Scientist: The target is a putative restriction endonuclease domain-containing protein from Bacilli.

Target sequence: MEKAQHGRMYSYKDIQQWEGNWELIDGVPYLLASPSYIHQYVVGELHLALAPYFKARGCHLILSPFDVQFDTDNNEEEAQTVVQPDLFVICNVNQLKKNRVQGAPDLVIEVLSASTGIKDRNQKYYLYETNGVKEYWMVDPSNRTIEVIGLEDGRFQKRAVFGPKDVLTSFLYPDLAISLNSILHMDDVE

Starting minibinder: MSDEHQEFFSANPEIYQLAAKNGLLKDADFYDMFLAELKAIRGLSPDERHRIGLAAVEAYIKKKNQ

Computed backbone of the complex, before any changes:
């Protein structure tokens, strides 16, 4: 890859010393924006809705900031693909390390900002697909939707879109059902 | 921080660290000035944007320290 990024690839050791919150994708750093109130409200509501389900099943529902290292062939210091999904689930405790998760979570949830660009959405979509994330939720507070995407045969092929009046269902967790009215109607909540 | 700030700083992490070291990330006037600079250099090459962006940050630091 010959994109000009002023000639350097970076590691997890590098970005841990920096001011700001950074992700790495194939050694390329990306500065994370501070989250909005709307972003944090939706994350909190999702956590309330999901935590009892995953706790009952012995899984770990984890909130940002916490790192996920996808390039598991590298040790911690040399890791070059390390991201912080807004919420994610692991059920295999062997993936959980003191300061990061190693390998793909079972479920990743991203709460999109109003300013999230198409390039950024596609980059994360491809990252999660190619690394074997089994289910990916794209939560769009601006459009009041949650798009649920399931992995099948190494590709994101299963897709369902839910709005504020729907009960969300999951491909990976068939008995999971969550009402979206409070999650996607935050503007109407006092 | 605007999306344009974020894209620039992502591509130029050393400039972000320089701004952070000098207290510019808490400075609303800096963000306004720098957004205007970033808009003015749209369409230039990454190397030219880096050079001009660095110079703008350095110039602001110099003014702030007077």
């Amino acid at each position: 890859m010959e994109k000009a990024q002023h000639g350097r690839m970076y590691s997890y050791k590098d970005i841990q010393q920096w001011e700001g919150n950074w992700e790495l994708i194939d050694g390329v750093p990306y500065l994370l924006a501070s989250p909005s109130y709307i972003h944090q409200y939706v994350v909190g509501e999702l956590h309330l809705a999901l935590a009892p389900y995953f706790k009952a099943r012995g899984c770990h529902l984890i909130l940002s900031p916490f790192d996920v290292q996808f390039d598991t062939d590298n040790n911690e210091e040399e890791a070059q693909t390390v991201v912080q999904p807004d919420l994610f689930v692991i059920c295999n405790v062997n993936q959980l390390k003191k300061n990061r998760v190693q390998g793909a979570p079972d479920l990743v949830i991203e709460v999109l900002s109003a300013s999230t660009g198409i390039k950024d959405r596609n980059q994360k979509y491809y990252l999660y697909e190619t690394n074997g994330v089994k289910e990916y939720w794209m939560v769009d507070p601006s459009n009041r939707t949650i798009e649920v995407i399931g992995l099948e045969d190494g590709r994101f092929q299963k897709r369902a879109v839910f709005g504020p009046k729907d009960v969300l269902t999951s491909f990976l967790y068939p008995d999971l059902a969550i009402s979206l009215n409070s999650i996607l109607h935050m503007d109407d909540v006092e | 921080m605007s999306d344009e700030h974020q894209e620039f700083f992502s591509a130029n992490p050393e400039i972000y660290q320089l701004a952070a070291k000098n207290g510019l990330l808490k400075d609303a006037d800096f963000y306004d000035m720098f957004l205007a600079e970033l808009k003015a250099i749209r369409g230039l090459s990454p190397d030219e944007r880096h050079r001009i962006g660095l110079a703008a940050v350095e110039a602001y630091i110099k003014k702030k320290n007077q």

Every structure and outcome here is computed, with nothing measured in a lab.

In the first trial, is A11H+Q17Y+H50N predicted to loosen the binder's hold?

Colleague: Yes, the predicted hold is far weaker, and no reliable pose emerges. Binder Q17, in helix 2, originally lies against target W18 and E19 and hydrogen-bonds to E19's backbone. Tyrosine may not reproduce that fit, but binder A11 and H50, with little or no contact, change too, so blame is uncertain.

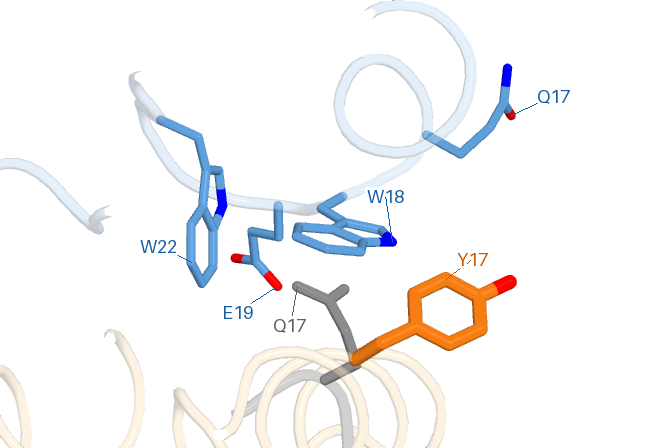
Binder Q17Y beside target Q17, W18, E19 and W22, with the old side chain gray, the new one orange and target residues blue. The close-ups each come from a single predicted structure, whose polar contacts are dashed; the description keeps to bonds found in a majority of the models.

Scientist: How does P13L+Q17L+P46A alter predicted recognition?

Colleague: It worsens greatly, leaving no trustworthy complex. In the starting design, binder P13 in helix 2 rests against target W18 and W22, while binder P46 only grazes target H6. Proline's compact ring suits aromatic surfaces, and leucine at 17 has no hydrogen-bonding side chain, so either leucine could be costly.

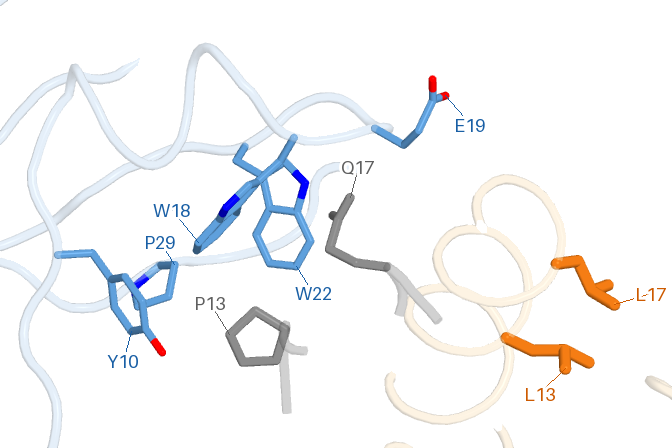
Binder P13L and Q17L, overlaid on the earlier pose, near target Y10, W18, E19, W22 and P29.

Scientist: Does A11V+N12S+P46F give the target a stronger predicted partner?

Colleague: No, a weaker one is predicted. Binder F46, in helix 4, packs against target H6, but binder positions 11 and 12 lose their faint contacts around target Q5 and H6. Such small changes don't clearly explain the drop. The starting design remains the incumbent.

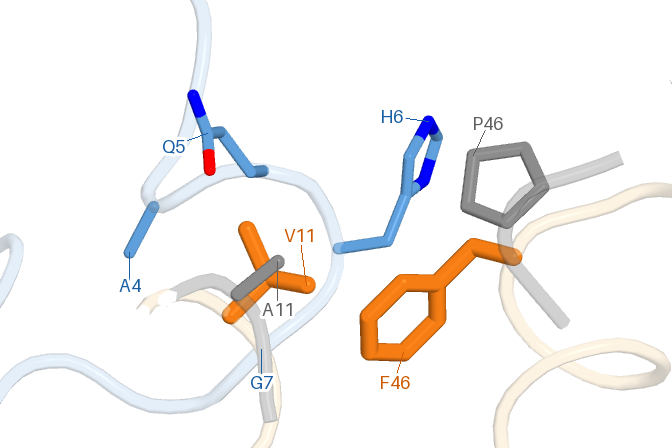
Binder P46F and A11V near target A4, Q5, H6 and G7.

Scientist: Does A40K+P46F+A55E favour or disfavour binding in the model?

Colleague: It favours predicted binding, and this becomes the incumbent. Binder F46 again meets target H6, plausibly offering more surface than proline. Binder K40 in helix 3 and E55 in helix 4 make no lasting contact, like the alanines they replace. Elsewhere, binder E14 gains a salt bridge to target R8, while binder D3 and Y16 leave target S115 and G20, respectively. P46F also appears in the previous trial, so it cannot take sole credit.

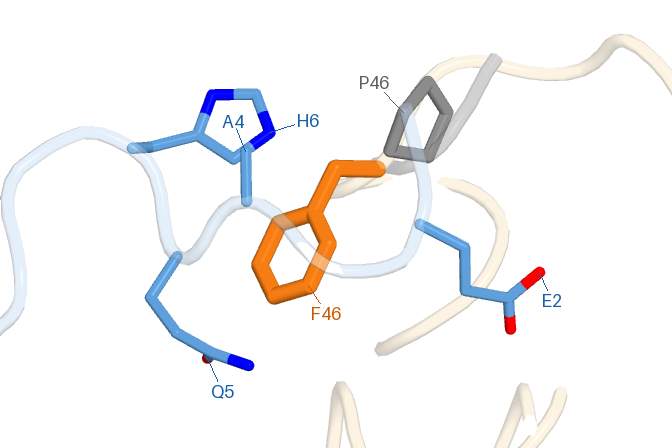
Binder P46F near target E2, A4, Q5 and H6.

Scientist: Does A36E improve predicted binding?

Colleague: No, the prediction is roughly neutral. Neither alanine nor glutamate at this helix 3 position steadily touches the target, which probably explains the indifference. The swap is not kept.

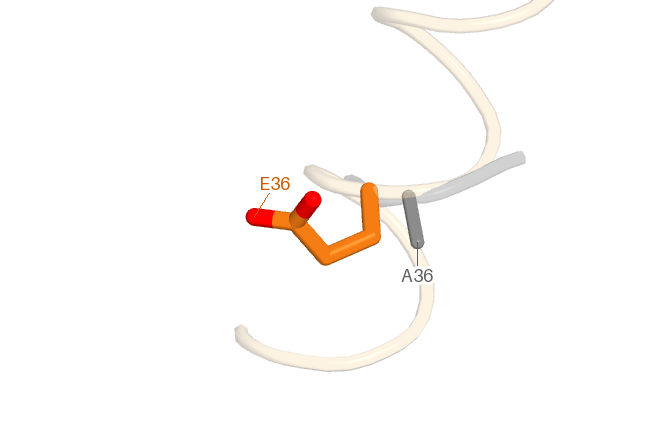
Binder A36E, with no target residue close enough to draw.

Scientist: Is Q6L expected to make the binder bind better?

Colleague: Yes, predicted binding goes up, and Q6L joins the incumbent. Glutamine here in helix 1 hydrogen-bonds to the backbone of target L31 and touches A33. Leucine gives up that bond and packs against both residues. As this swap stands alone, it suggests that covering this hydrophobic patch is worth more than the polar bond.

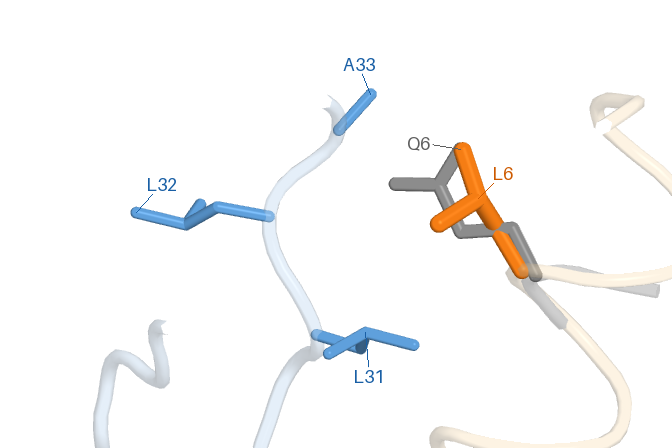
Binder Q6L near target L31, L32 and A33.

Scientist: Does S10V+A20N+F46I reduce the predicted hold?

Colleague: Yes, sharply, and the model cannot place the binder with confidence. In the incumbent, binder S10 in helix 1 hydrogen-bonds to target L31's backbone, binder A20 touches target E19, and binder F46 covers target E2 and H6. Valine lacks a hydroxyl, asparagine adds bulk and isoleucine removes a ring, so any of them might contribute.

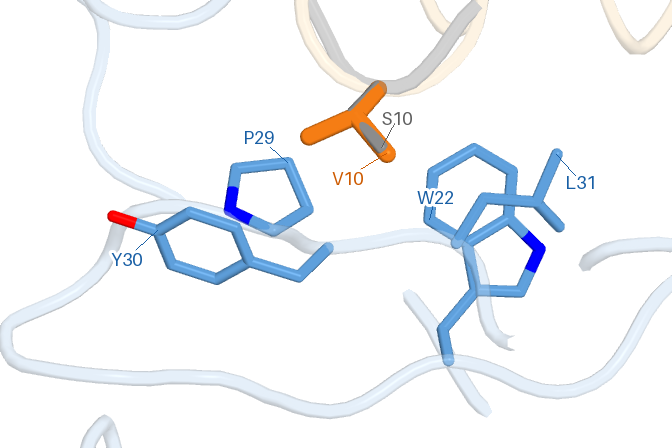
Binder S10V, overlaid on the earlier pose, near target W22, P29, Y30 and L31.

Scientist: What does E14D+L25I do to predicted recognition?

Colleague: Recognition improves in the model, and both swaps enter the incumbent. By this stage binder E14, in helix 2, has no steady contact. Aspartate instead nestles against target M1, K3 and A4 and hydrogen-bonds to A4's backbone. Binder P13 and Q17 also gain target M1, and binder F46 gains target A4, so the shorter acid may help seat the target's N-terminal loop. Loop swap L25I merely loses a glancing contact with target E19, though its share is not isolated.

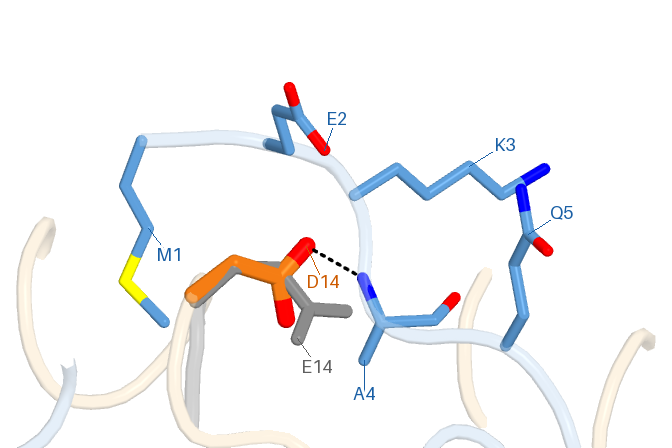
Binder E14D near target M1, E2, K3, A4 and Q5.

Scientist: Would A11G+F46I be a stronger partner than the incumbent?

Colleague: No, it is predicted to be weaker. Binder F46 lies across target A4, Q5 and H6, whereas isoleucine makes no lasting contact. Binder D47 gains a hydrogen bond to target H6, but binder P13 and D14 lose target M1, and D14 also loses target K3. The ring may support that loop, although glycine at the marginal position 11 could also destabilise helix 1.

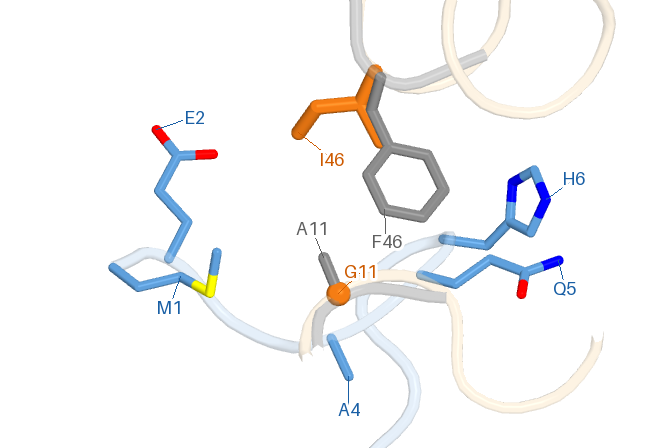
Binder F46I and A11G near target M1, E2, A4, Q5 and H6.

Scientist: Which way does L6W+D14I+Y16V push predicted binding?

Colleague: It strongly disfavours it, and no dependable pose is found. Tryptophan may crowd binder L6's place against target L31 and A33, while isoleucine lacks binder D14's polar group. Valine also removes the ring that binder Y16, in helix 2, sets against target W22 and L31. Their effects cannot be separated.

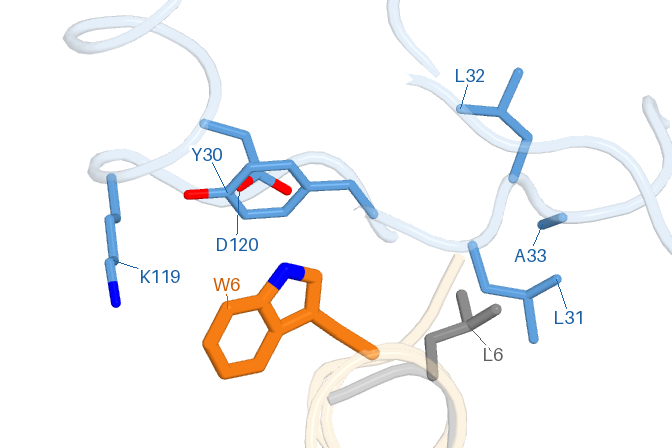
Binder L6W, overlaid on the earlier pose, near target Y30, L31, L32, A33, K119 and D120.

Scientist: Does S10W improve binding in the prediction?

Colleague: No, predicted binding is much worse. Like serine, tryptophan touches target Y30 and hydrogen-bonds to L31's backbone, and it adds packing against L31. But the pose shifts: binder P13 and D14 lose target M1, and D14 loses target K3. The bulk seems to gain local contact at the expense of the overall fit.

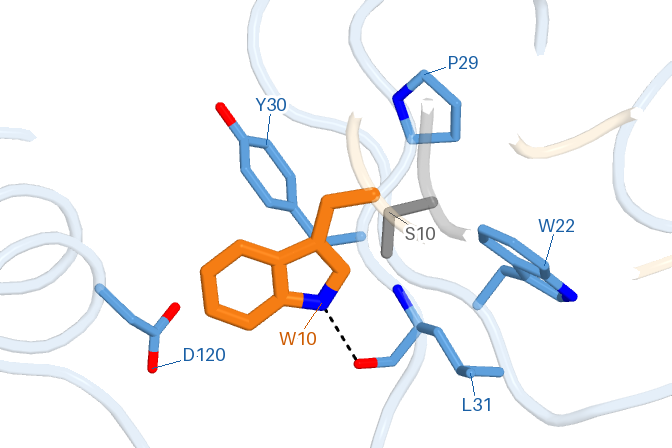
Binder S10W near target W22, P29, Y30, L31 and D120.

Scientist: Should P13D bind the target better?

Colleague: No, it is predicted to bind far worse, with no credible placement. Binder P13 sits among target M1, Y10, W18 and W22. Aspartate would put a charge into that largely aromatic pocket, probably at a high cost in lost hydration, and it gives up proline's rigidity.

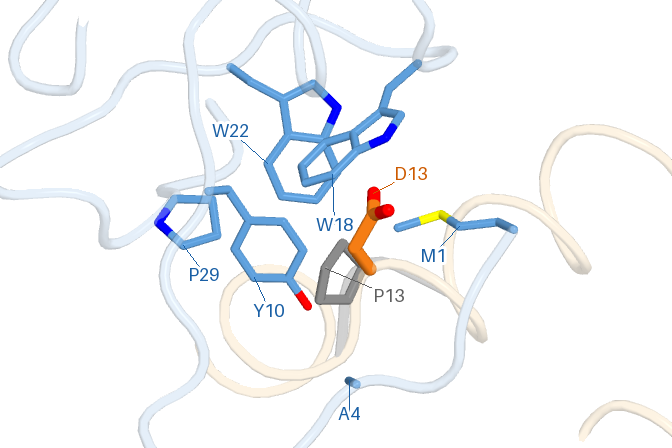
Binder P13D, overlaid on the earlier pose, near target M1, A4, Y10, W18, W22 and P29.

Scientist: Does L6I+N12W+D14M weaken the modelled hold?

Colleague: Yes, the modelled hold drops greatly. Binder I6 still touches target L31 and A33, while loop residue 12 loses its faint contact with target A4. Binder M14 meets target W18 instead of the N-terminal loop and lacks aspartate's hydrogen bond. Binder Y16 gains target G20, but binder P13 loses target M1 and Y10, and binder Q17 loses target M1. Release of that loop is a plausible cause, though no swap is isolated.

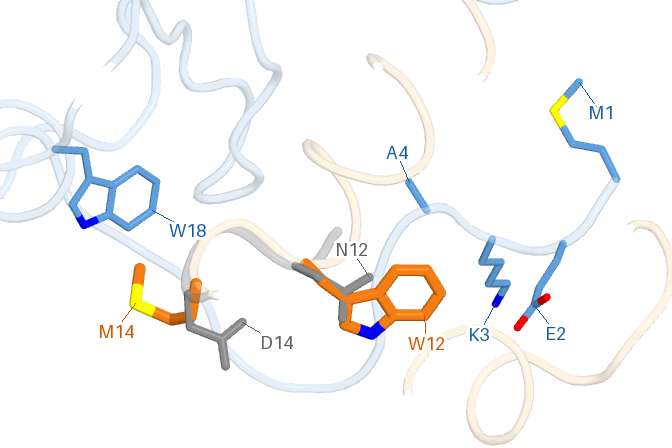
Binder D14M and N12W near target M1, E2, K3, A4 and W18.

Scientist: How does predicted recognition respond to P13L+D14Q+Y16F?

Colleague: It deteriorates badly, and the binder's position becomes uncertain. These helix 2 swaps sound modest, but leucine reshapes the contact with the target's aromatic pocket, glutamine is longer than aspartate and uncharged, and phenylalanine drops a hydroxyl near target W22 and L31. Which matters most is unresolved.

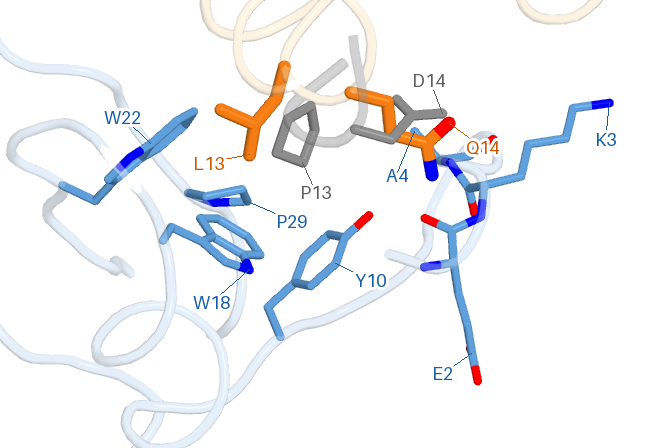
Binder D14Q and P13L, overlaid on the earlier pose, near target E2, K3, A4, Y10, W18, W22 and P29.

Scientist: Does S10R+D14N offer the target a stronger partner?

Colleague: No, a far weaker one is predicted, without a convincing pose. Arginine, like valine and tryptophan, is larger than binder S10, consistent with limited room beside target Y30 and L31. Asparagine keeps binder D14's size but removes its charge near target K3, which may also matter.

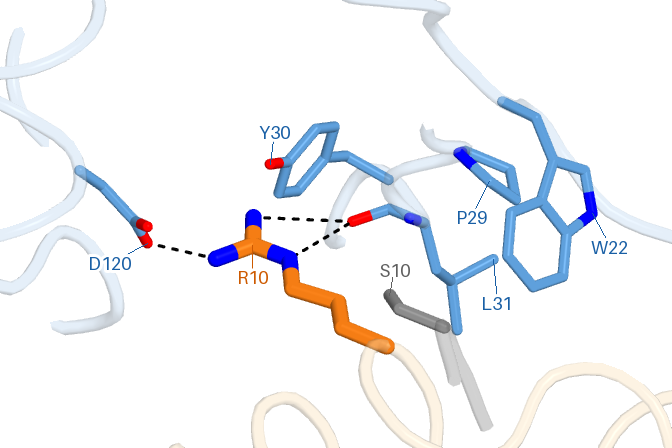
Binder S10R near target W22, P29, Y30, L31 and D120.

Scientist: Does the model favour or disfavour L6V+H50T?

Colleague: Predicted binding is heavily disfavoured. Binder V6 keeps target L31 but no longer reaches A33, and threonine loses the contact that binder H50, in helix 4, makes with target K3. Binder Y16 picks up target E19 and G20, while binder P13 and D14 lose target M1, and D14 loses target K3. Both replacements may simply be too short.

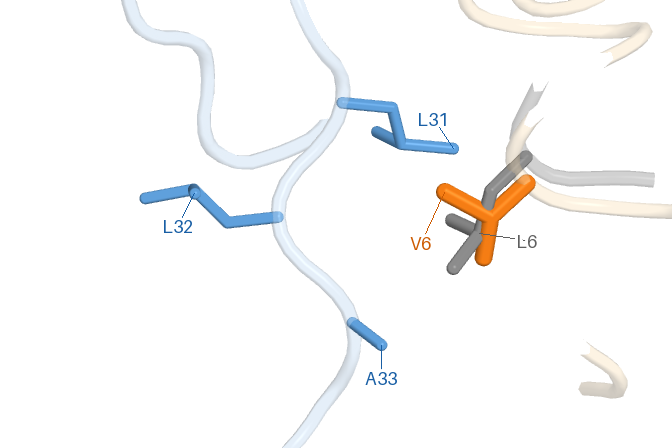
Binder L6V near target L31, L32 and A33.

Scientist: Is D14T predicted to improve binding?

Colleague: No, it makes predicted binding worse. Threonine retains none of aspartate's contacts with target M1, K3 and A4, including the backbone hydrogen bond. Binder P13 and Q17 also lose target M1, and binder F46 loses target Q5. This lone swap supports the idea that a short acid helps hold the loop in place.

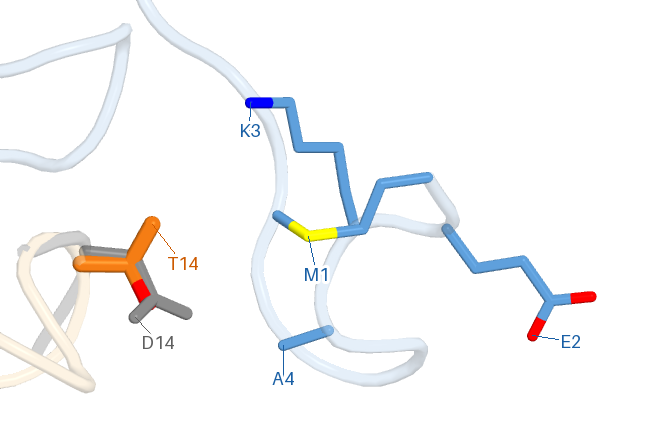
Binder D14T near target M1, E2, K3 and A4.

Scientist: Which design comes out best overall?

Colleague: The incumbent from trial 8, carrying Q6L+E14D+L25I+A40K+P46F+A55E. Its interface is confidently modelled, and its predicted binding is far better than the start's.

Final sequence: MSDEHLEFFSANPDIYQLAAKNGLIKDADFYDMFLAELKKIRGLSFDERHRIGLEAVEAYIKKKNQ

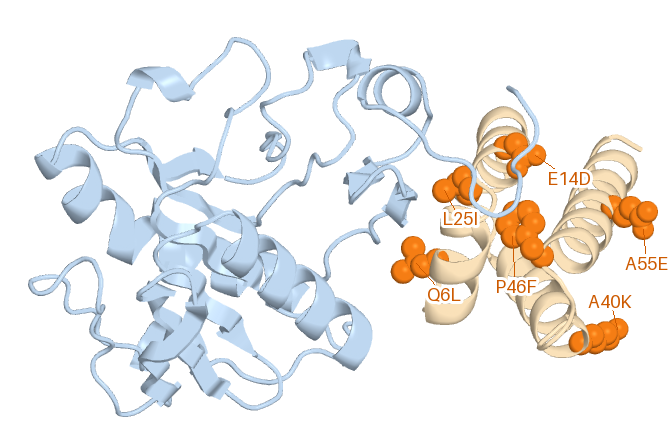
The final complex, with the target pale blue, the binder pale orange and side chains that differ from the start as orange spheres.

Scientist: What does this target want from a binder?

Colleague: The predictions favour leucine at binder position 6, spanning target L31 and A33, and a small serine at 10, beside target Y30 and L31's backbone. They favour proline at 13 in the target's aromatic pocket, and aspartate at 14 against its N-terminal loop. Single swaps support each of these choices.

Less certain, because they change only alongside other residues, are binder Y16 against target W22 and L31, binder Q17 and A20 at target E19, and binder F46 and H50 along the N-terminal loop.

The predictions argue against bulk at binder position 10, charge at 13, losing the short acid at 14 and, more tentatively, smaller side chains at 6, 46 or 50. A new local contact appears to be worth little if the target's N-terminal loop slips away.